# Side-chain preferences of a minibinder against a bacterial lipocalin-like protein

This site on a bacterial lipocalin-like domain-containing protein mixes aromatic and aliphatic side chains with amides and arginines. A binder must cover the nonpolar surface without burying polar groups that lack a partner. All structures and binding effects described here are model predictions, not experimental findings.

Target sequence: MITTTRRSLSKTLALAAAAAALGAPTLAAAADPTEILGTWRLVSYVVEVQQSGEIMPVMGAHPSGGVVFTPNGRVFFMLTADGRKPGKTDAEKAALLDTIVSYTGRAEITGDQWTTHVEAAWNPQWVGTAQTRNFKVDGDKLQVTTPWRVMPNWADKGMTRSLIMFERQK

Starting binder, 71 residues: GKTLEEKFAELQAKFAKKAIKLRAKHGDDEAKIDKLFKKHVKKAKKIFPNNPAMAERAIKQMQAFINGEDF

Predicted complex (target, then binder):
């Protein structure tokens, strides 16, 4: 039920449950939130298709940019695809928006996930949303995974997820 | 028959395809998207009548799609 107490952690929690079971949480061991702090350079950005196993390097072979997690709980993304060039026509300028991911907001870290409460973004539809990612820090490597879902950009592929690799920037 | 995960994936794909077509045809008419969404919320509950967690998951993913979660 409850609360949980205690349960928290301790074993606790249990809670449940109660709903116990219910669809509710047992407390898990938390990752050290300071591991993700700092500046991380983008190494690769791919999309995996669930049914076929196809891996699409959607930002090309050498994407640019990175992510910064600050001690005061902010996150800043600036990721750009390989091969971007200045647009001259309206259509070319519009297409550039399909090759960038850039957003910022307050980051809340819980276990092996973080959630960004998006305050500003390249895509205005993201503003005011909460974006949750799974992550794993292994020394100087940061691996990020999105949930499986149908994405507007790859709806013809069905269920997909993004797999993003970063390397700590010293 | 189809597994629950196969039914989930099919529902998501059908919703996404229709949502894309509506936006391409009608642009800023979000009322048509909302109507489509509400119809598919009903479908999710009908497909997963004894699995409310799966219905909720489906609804959240369809909401994420129309909110432009494109990366």
């Amino acid at each position: 039920m409850i609360t949980t107490t205690r349960r928290s952690l301790s074993k606790t929690l249990a809670l449940a449950a109660a709903a116990a079971a219910l669809g509710a949480p047992t407390l898990a061991a938390a990752a050290d939130p300071t591991e993700i702090l700092g500046t991380w350079r983008l190494v690769s950005y791919v999309v995996e298709v669930q049914q076929s196993g196809e891996i699409m390097p959607v930002m090309g072979a050498h994407p640019s940019g990175g992510v910064v997690f600050t001690p005061n709980g902010r996150v800043f993304f600036m990721l750009t695809a390989d091969g971007r060039k200045p647009g001259k026509t309206d259509a070319e300028k519009a297409a550039l928006l399909d090759t960038i991911v850039s957003y910022t907001g307050r980051a809340e870290i819980t276990g092996d996930q973080w959630t960004t409460h998006v305050e500003a973004a390249w895509n205005p539809q993201w503003v005011g949303t909460a974006q949750t990612r799974n992550f794993k820090v292994d020394g100087d490597k940061l691996q990020v995974t999105t949930p499986w879902r149908v994405m507007p950009n790859w709806a013809d592929k069905g269920m997909t997820r993004s797999l993003i690799m970063f390397e700590r920037q010293k | 028959g189809k597994t629950l995960e196969e039914k989930f994936a099919e529902l998501q794909a059908k919703f996404a395809k229709k949502a894309i077509k509506l936006r391409a045809k009608h642009g800023d008419d979000e009322a048509k998207i909302d109507k489509l969404f509400k119809k598919h919320v009903k479908k999710a509950k009908k497909i997963f009548p004894n699995n409310p967690a799966m219905a909720e998951r489906a609804i959240k993913q369809m909401q994420a799609f129309i909110n432009g979660e494109d990366f």

Each design edits the binder and is compared with its parent, the best design up to that point.

## Helices 1 and 3

With F to M at position 65, design 1 is expected to bind less tightly. In the parent, this helix 3 ring rests on target V150, M151 and P152. The variant has no reliable pose, but flexible methionine may replace a broad, rigid ring poorly.

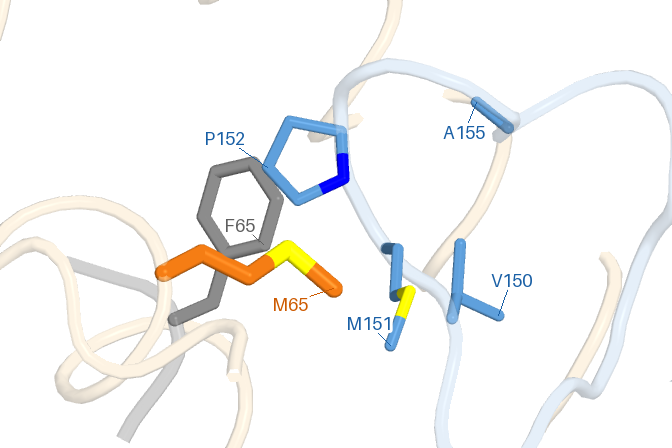
F to M at position 65, with the old side chain gray, the new one orange, and target V150, M151, P152 and A155 blue. Dashes in these pictures mark polar contacts in a single prediction; a bond that most other predictions lack is treated as absent in the text.

In design 2, R to H at position 23 leaves a weaker predicted binder. The helix 1 arginine only grazes target Q125, and the variant cannot be placed with confidence. So marginal a contact does not explain the loss.

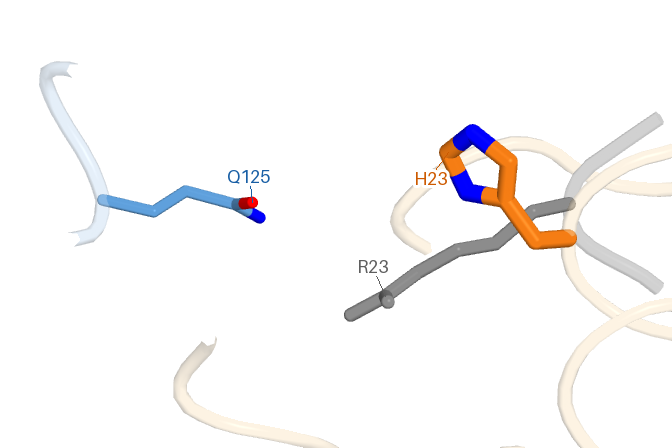
R to H at position 23, with target Q125.

Design 3 combines R to Y at position 23 with F to P at position 71 and is predicted to bind worse. The parent's terminal F71 nests among target Y45, M59, V101, W122, W126 and W154, its backbone hydrogen-bonded to R133 and R149. Proline probably cannot fill that pocket, although the pose is uncertain and either edit could be responsible.

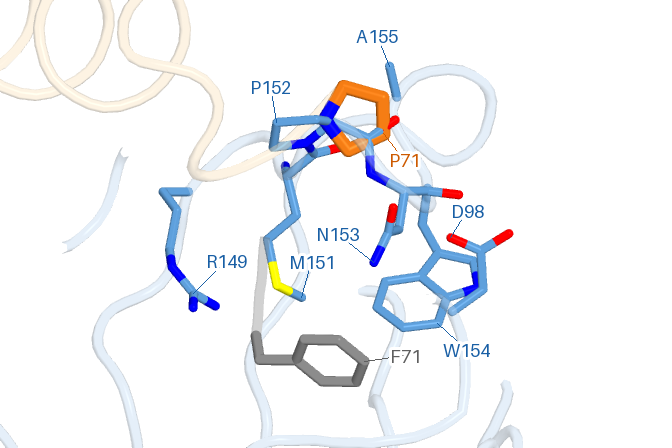
F to P at position 71, overlaid on the parent's pose, with target R149, M151, P152 and W154.

The computed verdict on design 4, A to I at position 13, is greatly improved binding. Alanine barely reaches target V150 from helix 1, whereas isoleucine packs against target G158 and M159. Binder Q61 also gains a hydrogen bond to the target W148 backbone, and the binder N67 backbone gains one to target Q125. The larger side chain plausibly fills a gap and steadies the interface. This design becomes the parent.

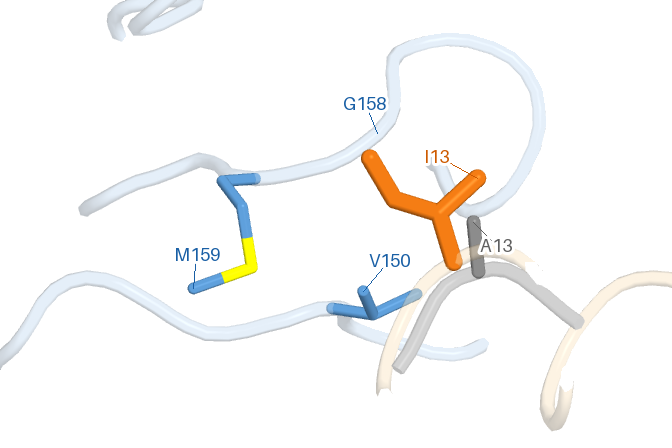
A to I at position 13, with target V150, G158 and M159.

## Polar positions in helix 3 and the tail

For design 5, Q to L at position 61 and D to Y at position 70, the prediction is much poorer binding. The edits remove side chains that hydrogen-bond to the target: Q61 to the W148 backbone, and D70 to N123 and W126. No dependable pose emerges, so blaming these bonds is an inference.

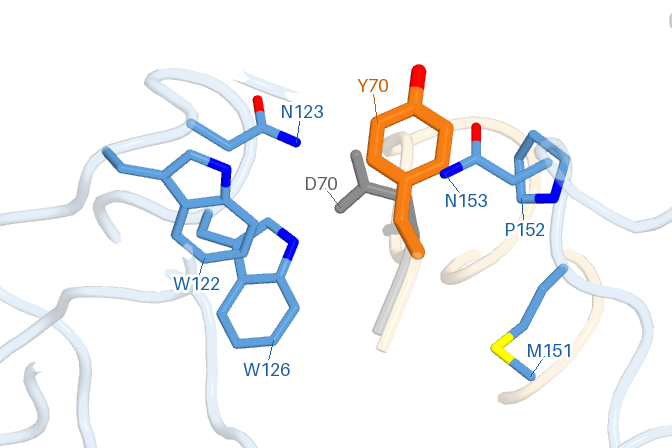
D to Y at position 70, with target N123, W126, P152 and N153.

After I to L at position 13 and Q to I at position 61, design 6 shows a large loss in modelled affinity. Leucine keeps target G158 but loses M159, while the new isoleucine still meets target R149 but cannot bond to W148. Binder D70 also loses its bond to target N123, among other lost contacts. Both altered shape and lost polarity may contribute.

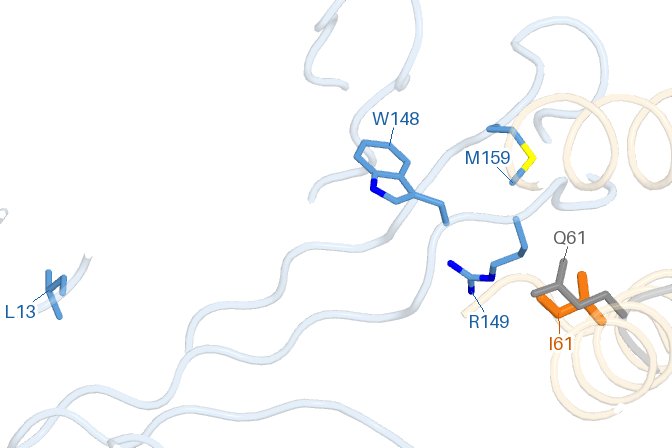
Q to I at position 61, with target W148, R149 and M159.

With E to I at position 69, design 7 is expected to bind far less tightly. A hydrogen bond to target Q131 gives way to packing on W126. The pose shifts, and binder D70 loses its bonds to target N123 and W126, suggesting that the new contact does not repay the disturbance.

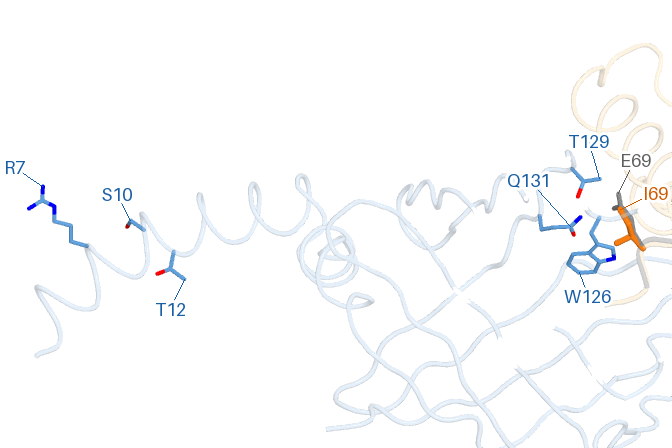
E to I at position 69, with target W126, T129 and Q131.

In design 8, E to L at position 30 and E to F at position 69 leave a much weaker predicted binder. Position 30, on helix 2, makes no lasting target contact in either form. Phenylalanine forfeits the bond to target Q131 and only brushes W126 and P152 in a shifted pose, making it the likelier cause.

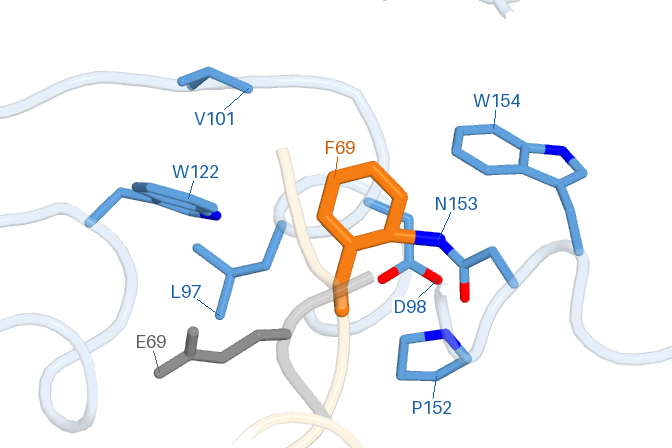
E to F at position 69, with the parent overlaid on the new pose, alongside target W122, P152, N153 and W154.

Design 9, Q to K at position 63, is predicted to bind about as well as the parent. Neither side chain steadily engages the target, which probably explains why the added charge is tolerated. The edit is not carried forward.

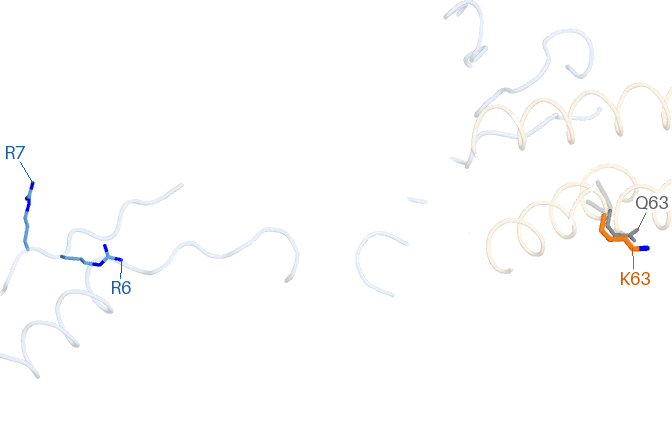
Q to K at position 63, with target R6 and R7.

The computed verdict on design 10, A to D at position 64 and E to I at position 69, is improved binding. Aspartate lightly touches target Q131, where alanine had no steady contact, and isoleucine replaces the Q131 hydrogen bond with packing on target W126 and Q131. Binder K60 gains a bond to the target A130 backbone and binder D70 gains one to target N153, while bonds to target N123 and Q125 are lost. Because the isoleucine alone fares poorly in design 7, D64 appears to make it workable, perhaps by reseating the tail. Both edits are carried forward in the new parent.

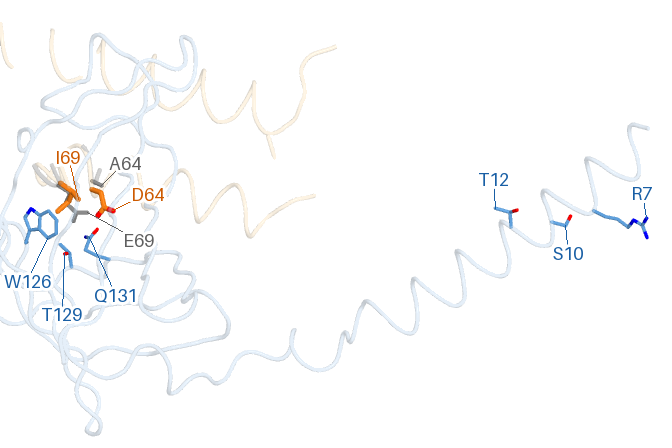
A to D at position 64 and E to I at position 69, with target W126, T129 and Q131.

## The tail beside target N153

For design 11, D to M at position 70 and F to P at position 71, the prediction is much poorer binding. The edits remove both the carboxylate that bonds to target N153 and the ring that occupies the aromatic pocket. Without a trustworthy pose or separate edits, the loss cannot be apportioned.

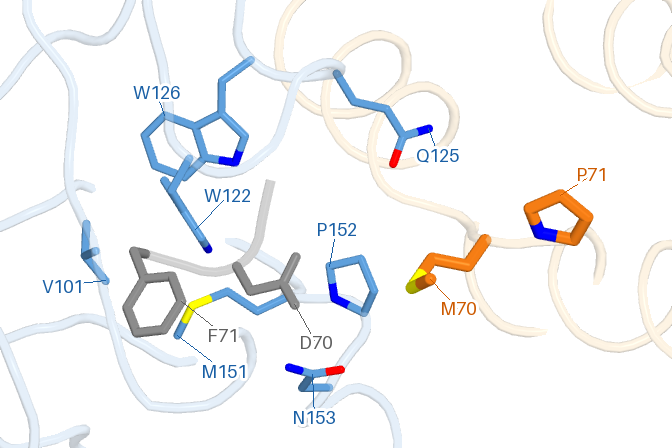
D to M at position 70 and F to P at position 71, overlaid on the parent's pose, with target V101, W122, W126 and N153.

After I to N at position 69 and D to M at position 70, design 12 shows a large drop in modelled affinity. Asparagine gives up the packing on target W126 and Q131 and merely grazes P152. Methionine skims several target residues but loses the N153 hydrogen bond. Reversing the nonpolar and polar order seems to suit neither position.

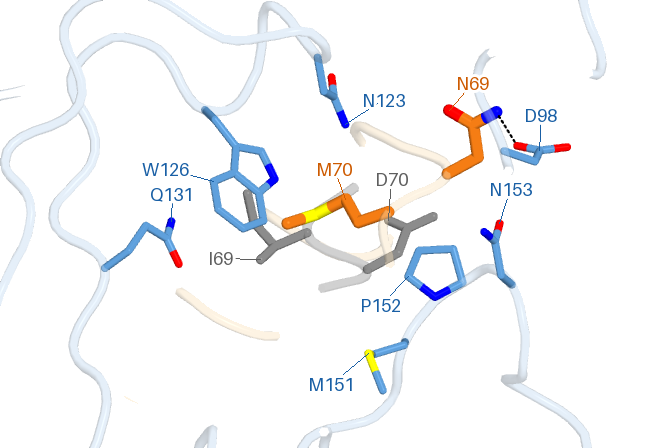
I to N at position 69 and D to M at position 70, with target W126, Q131, P152 and N153.

With D to Y at position 64 and D to I at position 70, design 13 is expected to bind far less tightly. Tyrosine trades a light touch on target Q131 for packing on T129 and a bond to the A130 backbone, which binder K60 loses. Isoleucine lies against target P152 and N153 without a hydrogen bond, and binder I69 and F71 each lose some packing. The new contacts apparently cannot offset a looser tail.

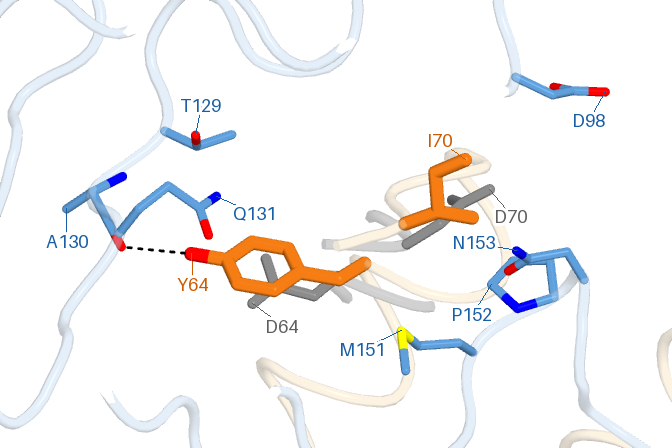
D to Y at position 64 and D to I at position 70, with target T129, A130, P152 and N153.

## The helical face and the aromatic pocket

In design 14, A to M at position 9 and D to H at position 64 leave a much weaker predicted binder. The parent's A9 sits against target M159, where methionine may be too large, and histidine removes the acid near target Q131. The pose is unresolved, so both explanations are tentative.

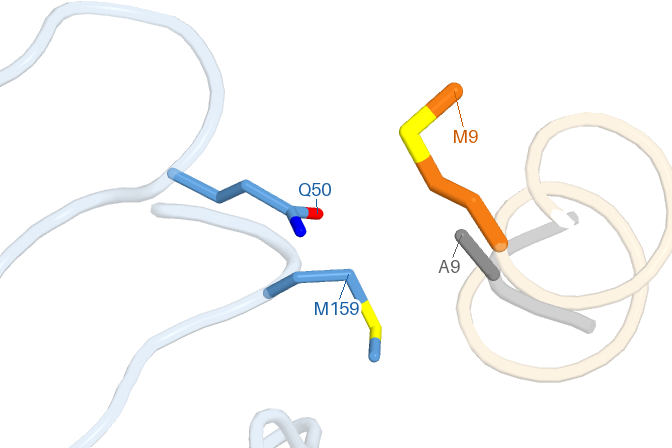
A to M at position 9, with target Q50 and M159.

Design 15 pairs I to G at position 13 with D to S at position 70 and is predicted to bind far worse. Glycine abandons target G158 and M159, scarcely reaches V150 and may destabilize the helix. Serine contacts target M151 and N153 and bonds to the N153 backbone, but lacks aspartate's charge. Either change could matter.

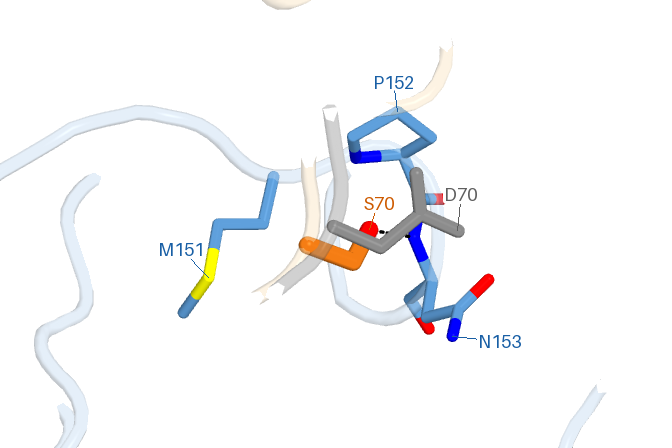
D to S at position 70, with target M151, P152 and N153.

The computed verdict on design 16, F to V at position 65 and I to F at position 69, is greatly worsened binding. Valine loses target M151 and only brushes V150 and P152, although binder I20 now meets P152. The new phenylalanine retains target W126 and Q131, so the contacts point toward position 65 without isolating it.

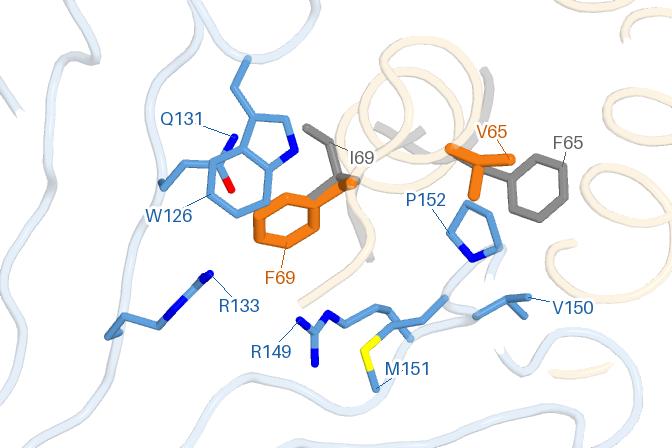
F to V at position 65 and I to F at position 69, with target W126, Q131, V150, M151 and P152.

For design 17, Q to V at position 61, the prediction is poorer binding. Valine preserves the packing against target R149 but cannot hydrogen-bond to the W148 backbone. This single edit suggests that the amide supplies something packing alone does not.

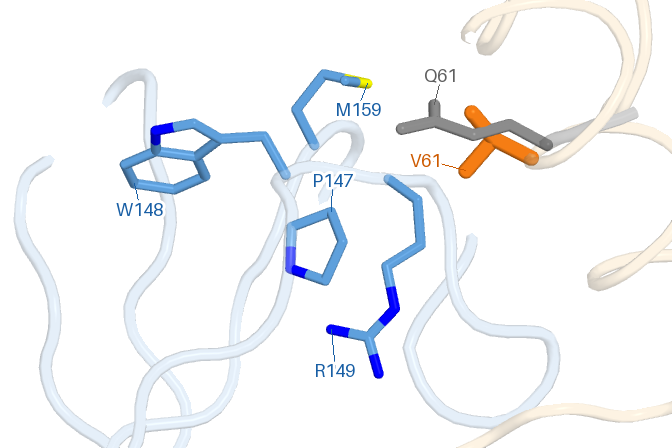
Q to V at position 61, with target P147, W148 and R149.

After F to L at position 71, design 18 shows a loss in modelled affinity. Leucine still meets target Y45, V101 and W126, but the contact with W122 and the backbone bonds to R133 and R149 disappear. The ring probably both fills the pocket and positions the chain end beside the arginines.

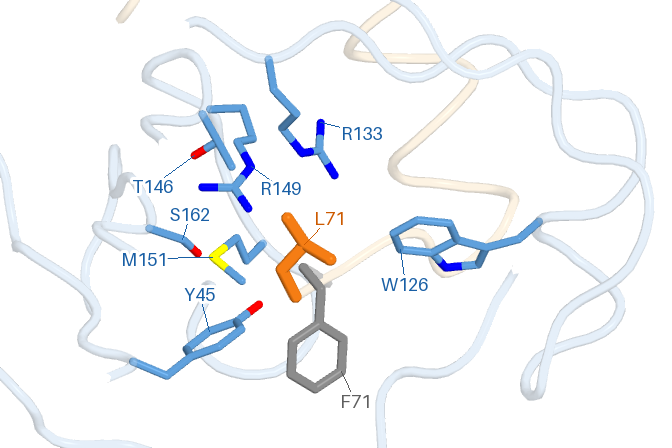
F to L at position 71, with target Y45, W126, R133 and R149.

## The whole interface

Design 10 is the best overall and is predicted to bind far better than the start. It carries A to I at position 13, A to D at position 64 and E to I at position 69.

Final sequence: GKTLEEKFAELQIKFAKKAIKLRAKHGDDEAKIDKLFKKHVKKAKKIFPNNPAMAERAIKQMQDFINGIDF

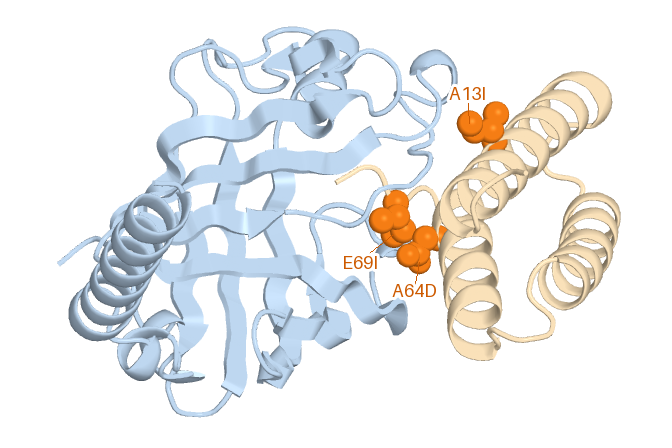
The final complex, with the target pale blue, the binder pale orange and side chains that differ from the start as orange spheres.

The predictions favor a binder with well-fitted nonpolar anchors: isoleucine at position 13 against target G158 and M159, phenylalanine at 65 over target V150 to P152, and phenylalanine at 71 in the aromatic pocket. Among the polar positions, they favor glutamine at 61 for the target W148 backbone and aspartate at 70 for target N153, although position 70 is only ever edited alongside another. Isoleucine at 69 is favored together with aspartate at 64, an arrangement in which binder K60 reaches the target A130 backbone.

The predictions disfavor replacing either anchoring ring with a nonaromatic side chain, exchanging the hydrogen-bonding groups at 61 and 70 for hydrophobic ones, and placing a nonpolar residue at 69 without D64. They also favor keeping binder R23, despite its faint contact.